User: The surface this nanobody covers is a patch of helices and loops on an ABM domain-containing protein from Aeromonadaceae.

Target: MIKVIIERHIAEGLEKAYQEKIRALMLQITDRPGFLKGDAYRDVHHPNHFYVISNWENIECWERWQSSPGRQQLLGELAPFMESDEKCTVLALKVSYEAQPAKYARPTQTYSY

Starting nanobody: QVQLQESGGGLVQAGGSLRLSCAASGSTSGIRGMGWYRQAPGKQRELVAHSISGFPDIYADSVKGRFTISRDNAKNTVYLQMNSLKPEDTAVYYCNAITVSSSNRPPRYWGQGTQVTVSS

In silico complex, binder last:
Amino acid sequence: MIKVIIERHIAEGLEKAYQEKIRALMLQITDRPGFLKGDAYRDVHHPNHFYVISNWENIECWERWQSSPGRQQLLGELAPFMESDEKCTVLALKVSYEAQPAKYARPTQTYSY
Amino acid sequence: QVQLQESGGGLVQAGGSLRLSCAASGSTSGIRGMGWYRQAPGKQRELVAHSISGFPDIYADSVKGRFTISRDNAKNTVYLQMNSLKPEDTAVYYCNAITVSSSNRPPRYWGQGTQVTVSS
């Protein structure tokens, strides 16, 4: 499993239109071979900086999508909103850490019988 | 490589109308969109309307129903018809052009601005 992080800087005033467009495009990606999950984010400190973070079964599935006519069309549809080229980072999982679940042994588990 | 010239600004009474024009010259073949932003004193510049080829026209919520953007692509000109003007519309209005090249980073061009003043 790989994670792909795409960062886009969106032109002032076009952020809302970009978000509507990316939402529609994300729906079209959900049936691509090897696509597992995709989430869209906005930088809380830079409101015109956006991220798409996606998980793919393997790098071959991502590369097939990345080089596809469908992705080239997607980039063409997004280009008018972007101030610069998107930055793409492809990551392989090395190790995972999870928050420990709330481990409150409730005092109410004492027997009273 | 793209020069933008706004015209049509001025002083108008509340409830009145103005029509802004912006003509592009120079290397205009790559223009994908043209639109309008505005900036009032002490405020950030905000989008008013934008017309991008292949997309629905974009309007700020504050101007929907009152302003209409249109383009004449043969003349590389964008228009903003402003009706039912309010004092809150007082600002410098800037023309903006978006060009799309072979990169994912289309150049953006700005006009010098034209003043619109709406008196109460």
């Amino acid at each position: 499993m790989i994670k792909v992080i795409i960062e886009r800087h969106i032109a002032e005033g076009l952020e809302k239109a970009y978000q509507e467009k990316i939402r529609a495009l994300m729906l079209q990606i959900t049936d691509r071979p090897g696509f597992l999950k995709g989430d869209a984010y906005r930088d809380v400190h830079h409101p015109n900086h956006f991220y798409v973070i996606s998980n793919w079964e393997n790098i071959e599935c991502w590369e097939r999508w990345q080089s596809s006519p469908g992705r080239q069309q997607l980039l063409g549809e997004l280009a008018p909103f972007m101030e610069s080229d998107e930055k793409c980072t492809v990551l392989a999982l090395k190790v995972s850490y999870e928050a420990q679940p709330a481990k409150y042994a409730r005092p109410t588990q004492t027997y009273s019988y | 490589q793209v020069q933008l010239q706004e015209s049509g600004g001025g002083l108008v009474q509340a409830g009145g109308s103005l029509r802004l024009s912006c003509a592009a010259s120079g290397s205009t073949s790559g223009i994908r969109g043209m639109g309008w932003y505005r900036q009032a004193p002490g405020k950030q510049r905000e989008l008013v309307a934008h017309s991008i080829s292949g997309f629905p026209d974009i309007y700020a919520d504050s101007v929907k129903g009152r302003f209409t953007i249109s383009r004449d692509n043969a003349k590389n000109t964008v228009y903003l018809q402003m009706n039912s003007l309010k004092p809150e519309d007082t600002a410098v209005y800037y023309c903006n052009a978006i060009t799309v090249s072979s990169s994912n980073r289309p150049p953006r061009y700005w006009g010098q601005g034209t003043q619109v003043t709406v008196s109460s």

How do the two meet?

Reply: With each chain numbered sequentially, not by an antibody scheme, the binder's framework residues Tyr37 and Leu47 meet the target loop at Glu12 and Gly13. CDR2 lies against target Ala17, Lys21, Glu77, Pro80 and Phe81, while CDR3 reaches Ala11, Ala79, Glu83 and Ser84. All structures here, and all gains, losses and neutral effects, are computed rather than measured.

User: Call the best design so far the template. In the first round, does F55W leave binding intact?

Reply: Yes, predicted binding is essentially untouched. Phe55 in CDR2 rests against target Lys21, Glu77 and Phe81. Tryptophan keeps Lys21 and Phe81 but loses Glu77, so the larger ring seems to fit without adding anything. The template keeps phenylalanine.

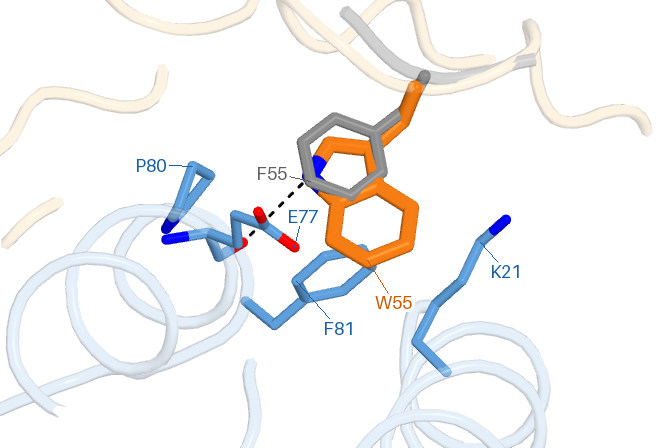
F55W, with the old side chain gray, the new one orange, and target Lys21, Glu77, Pro80 and Phe81 blue. Only one of the repeated predictions is pictured each time, with dashes for its possible hydrogen bonds; some don't hold up in repeat predictions, and the text doesn't count them.

User: After R108W, how well does the nanobody bind?

Reply: Less well, the prediction suggests. Arg108 in CDR3 touches target Ala11, whereas the tryptophan variant cannot be placed reliably. A bulky, rigid ring may suit this loop less than a flexible chain does. Arginine stays.

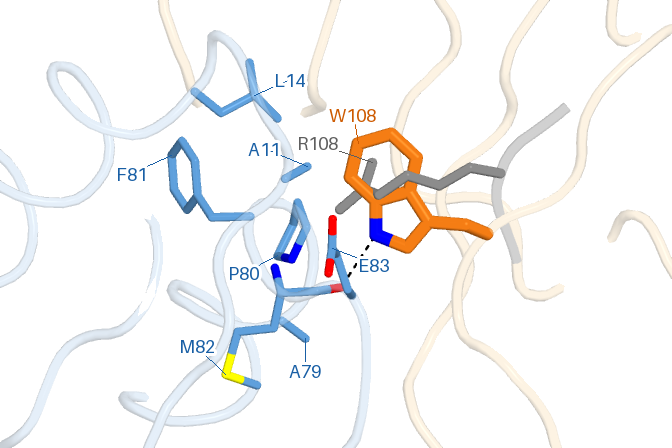
R108W beside target Ala11, Leu14 and Ala79 through Glu83.

User: Does binding go down with G54N?

Reply: No, it is predicted to go up. Gly54 in CDR2 has no stable contact, and asparagine only grazes target Lys21, which hardly explains the gain. G54N enters the template.

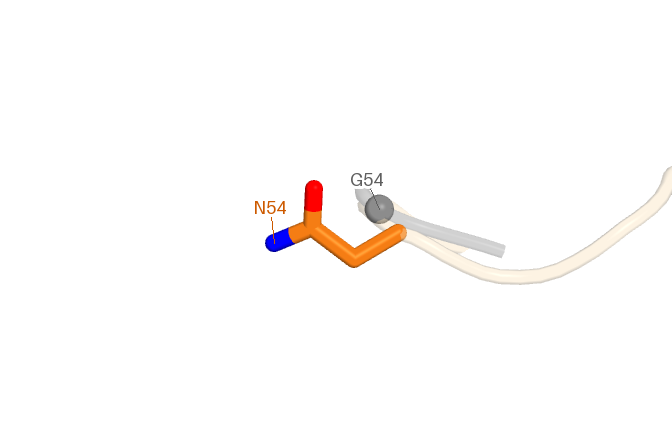
G54N, with no target residue close enough to draw.

User: Is the effect of R108H on affinity positive, negative or null?

Reply: Null, as computed. In this template, Arg108 touches target Ala11 and hydrogen-bonds to the backbone of Pro80 and Met82. Histidine merely brushes Ala11 and Met82, so those bonds appear dispensable, and tryptophan's trouble may be its size. The template is unchanged.

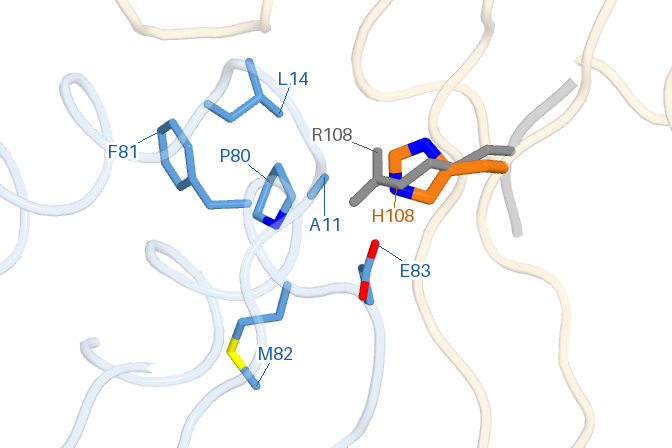
R108H beside target Ala11, Leu14 and Pro80 through Glu83.

User: Does P106L leave binding intact?

Reply: No, it impairs predicted binding. Pro106 in CDR3 sits against target Ala79, and with leucine no dependable binding arrangement emerges. Proline's compact ring may provide a close fit or hold the loop in shape. It is retained.

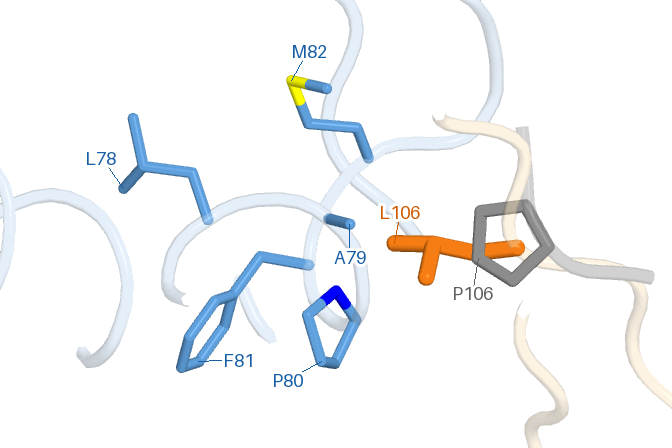
P106L laid onto the earlier design's pose, near target Leu78 through Met82.

User: How well does it bind after R32L?

Reply: It is expected to bind less well. Arg32 in CDR1 leans on target Pro80, but so does leucine, leaving the loss unexplained by the contacts. The template keeps arginine.

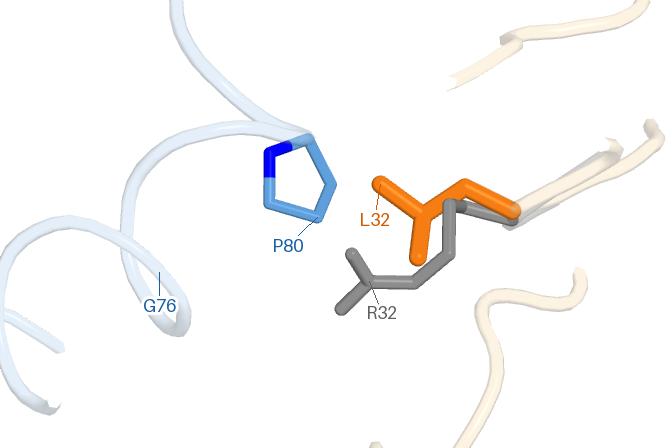
R32L beside target Gly76 and Pro80.

User: Does R105I bring binding down?

Reply: No, modelled binding stays level. Arg105 in CDR3 lies against target Glu83 and Ser84, and its backbone hydrogen-bonds to Asp85. Isoleucine retains only the Ser84 contact, suggesting the others contribute little. The edit is not adopted.

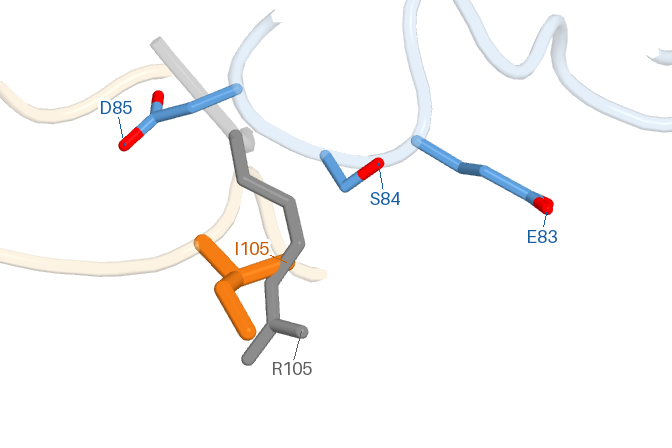
R105I beside target Glu83, Ser84 and Asp85.

User: Is N104Q positive, negative or null for affinity?

Reply: Null, by prediction. The backbone of Asn104 in CDR3 hydrogen-bonds to target Asp85, while the longer glutamine has no lasting contact. As in the previous round, a bond to Asp85 seems expendable. Asn104 remains.

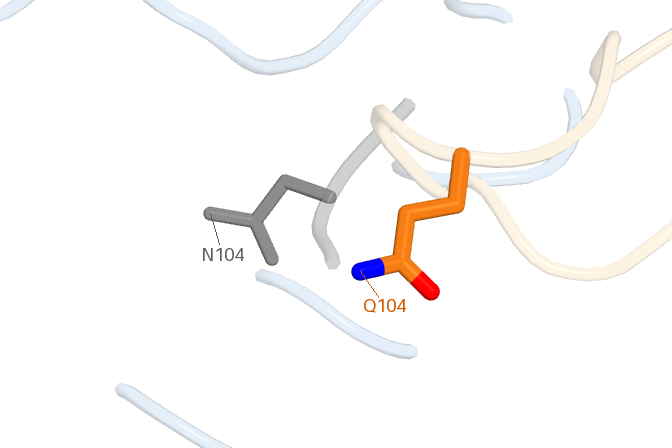
N104Q, with the old binder laid onto the new pose and no target residue near enough to draw.

User: Does binding survive I52S intact?

Reply: No, predicted binding is badly impaired. Ile52 in CDR2 nestles among target Leu14, Pro80 and Phe81, and the serine variant has no trustworthy placement. A small polar side chain probably cannot cover this hydrophobic cluster as isoleucine does. Ile52 stays.

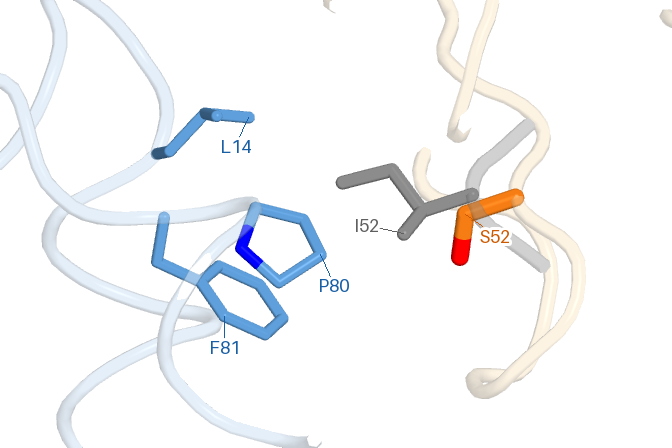
I52S laid onto the earlier design's pose, beside target Leu14, Pro80 and Phe81.

User: After R105K, how well does it bind?

Reply: About as well as before, according to the prediction. Lysine preserves the positive charge but holds none of arginine's contacts with target Glu83, Ser84 and Asp85, again implying that they matter little. The template stands.

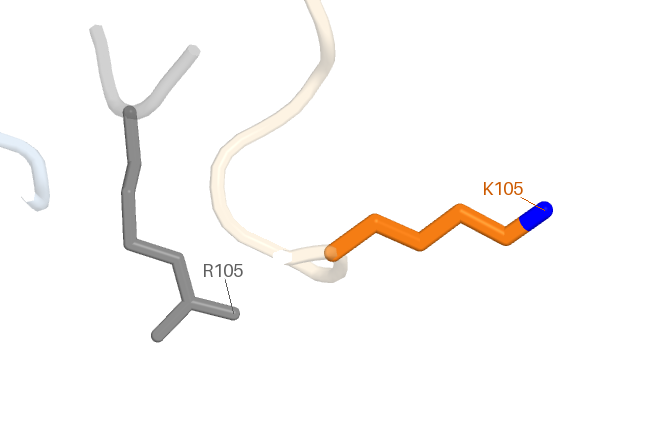
R105K, with the old binder laid onto the new pose and no target residue within drawing range.

User: Does binding fall when R105E reverses that charge?

Reply: No, computed binding holds level. Glutamate also gives up the contacts with target Glu83, Ser84 and Asp85. Repulsion from this acidic loop might seem likely, but perhaps the side chain can simply stay clear. Arg105 is kept.

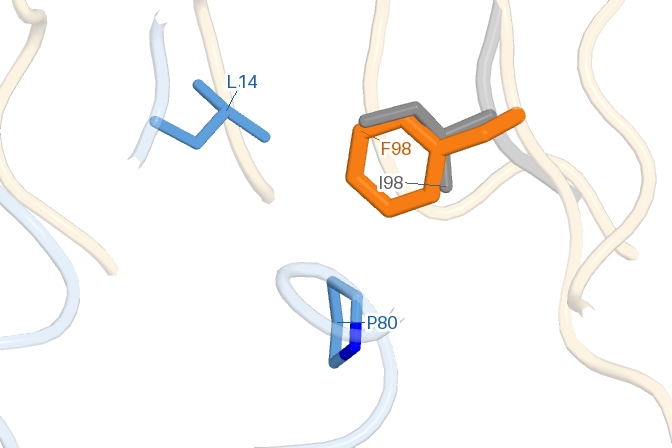
R105E, with the old binder laid onto the new pose and no target residue close enough to show.

User: Is the effect of P107S positive, negative or null?

Reply: Strongly positive, as predicted. Neither proline nor serine at this CDR3 position keeps a contact with the target. Elsewhere, however, binder Arg32 gains a hydrogen bond to the backbone of target Gly76, and binder Val100 settles against target Ala79 and Pro80. Removing proline's backbone constraint may let the loop seat better. P107S joins G54N in the template.

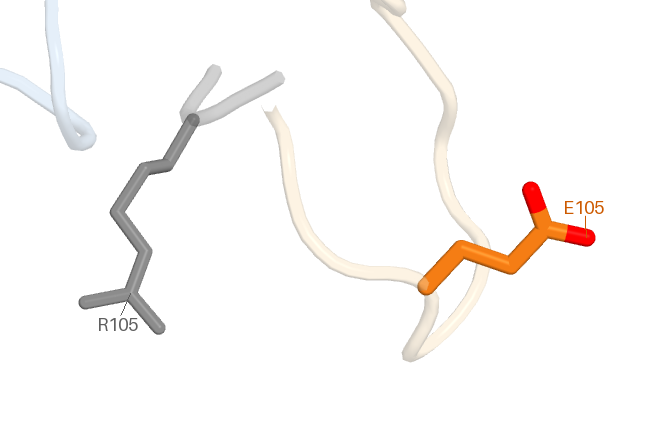
P107S, with no target residue near enough to draw.

User: On this template, does R105K leave binding intact?

Reply: Yes, modelled binding is essentially unchanged. Arg105 now lies against target Asp85 and forms a salt bridge with it, and the similarly charged lysine does both. A salt bridge between binder Arg45 and target Glu12 disappears at no evident cost. Arginine stays at 105.

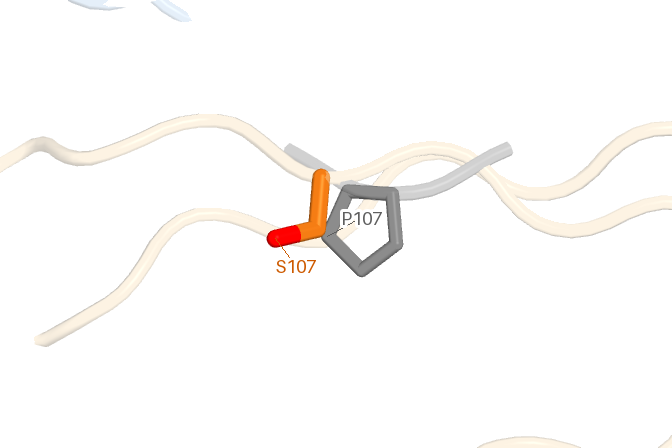
Close-up of the preceding edit.



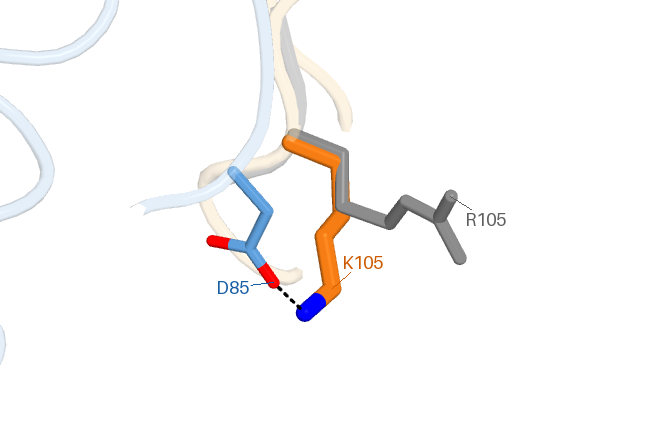
R105K beside target Asp85.

User: How well does it bind after N54D?

Reply: It is expected to bind about as well. Asn54 only skims target Lys21, and aspartate makes no persistent contact, so its negative charge yields no steady salt bridge with that lysine. The template keeps asparagine.

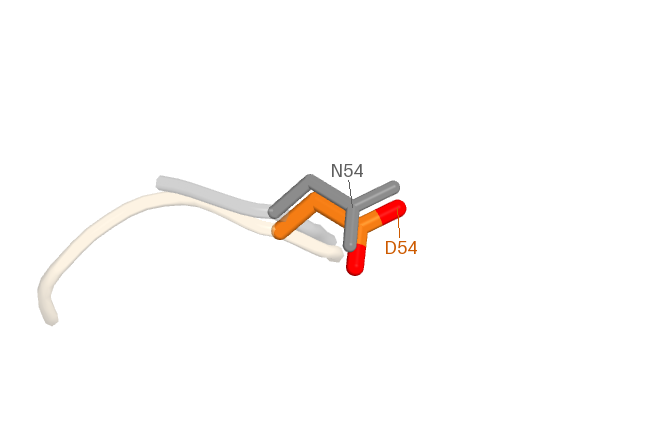
N54D, with no target residue close enough to show.

User: Does binding go down with I98V?

Reply: No, it is predicted to rise. Ile98 in CDR3 rests on target Pro80, and valine keeps that contact. Binder Pro106 gains a contact with target Ala79, while binder Ile52 loses one with target Leu14. By contrast I98F, tried just before R105E, is predicted to be far worse, has no reliable placement and is not adopted. Together they suggest a tight space that favors a smaller hydrophobic side chain. I98V enters the template.

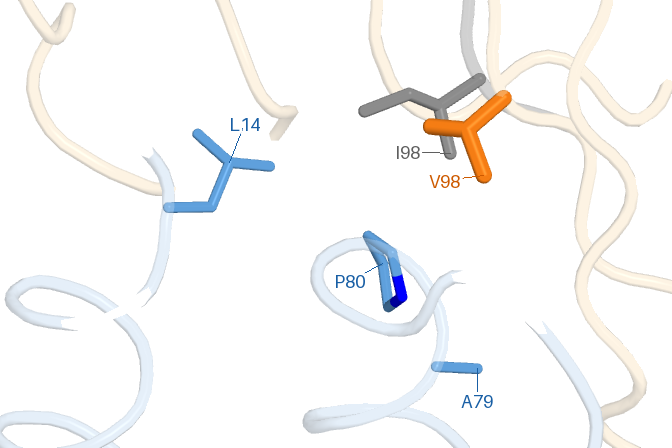
I98V beside target Leu14, Ala79 and Pro80.

User: Which design comes out best overall?

Reply: The one carrying G54N/I98V/P107S, which is predicted to bind far better than the starting nanobody, with a confidently modelled interface.

Final sequence: QVQLQESGGGLVQAGGSLRLSCAASGSTSGIRGMGWYRQAPGKQRELVAHSISNFPDIYADSVKGRFTISRDNAKNTVYLQMNSLKPEDTAVYYCNAVTVSSSNRPSRYWGQGTQVTVSS

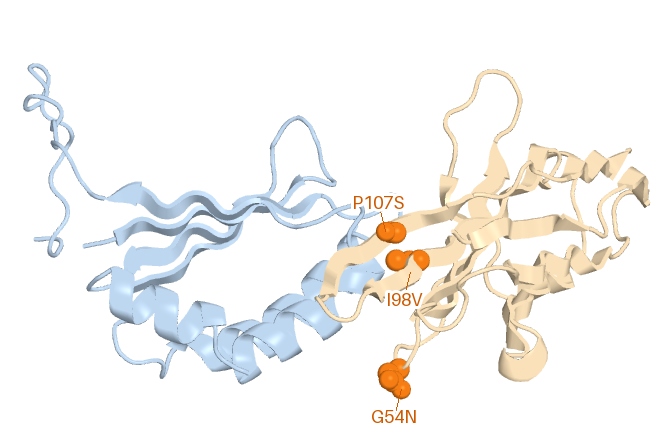
The whole final complex, with the target pale blue, the binder pale orange and the side chains that differ from the start as orange spheres.

User: What does this target want from a binder?

Reply: The predictions favor close hydrophobic cover over target Pro80, Phe81 and their neighbors. Binder Ile52, Val98 and Val100 gather around Pro80, along with Arg32, which fares better than leucine. Position 52 appears to need nonpolar bulk and position 98 a small branched side chain, while either phenylalanine or tryptophan serves at 55.

Around that center, binder Tyr37 hydrogen-bonds to the backbone of target Glu12, and binder Ile58 covers target Leu14 and Ala17, though neither is varied here. Binder Arg105 and Arg108 end up in salt bridges with target Asp85 and Glu83, respectively, yet on earlier templates 105 accepts very different side chains and 108 accepts histidine. Residues with little direct contact also count: the predictions prefer asparagine to glycine at 54 and, strongly, serine to proline at 107, while favoring proline at 106.

The edits they argue against are leucine at 32 or 106, tryptophan at 108 and, above all, a small polar serine at 52 or a bulky phenylalanine at 98.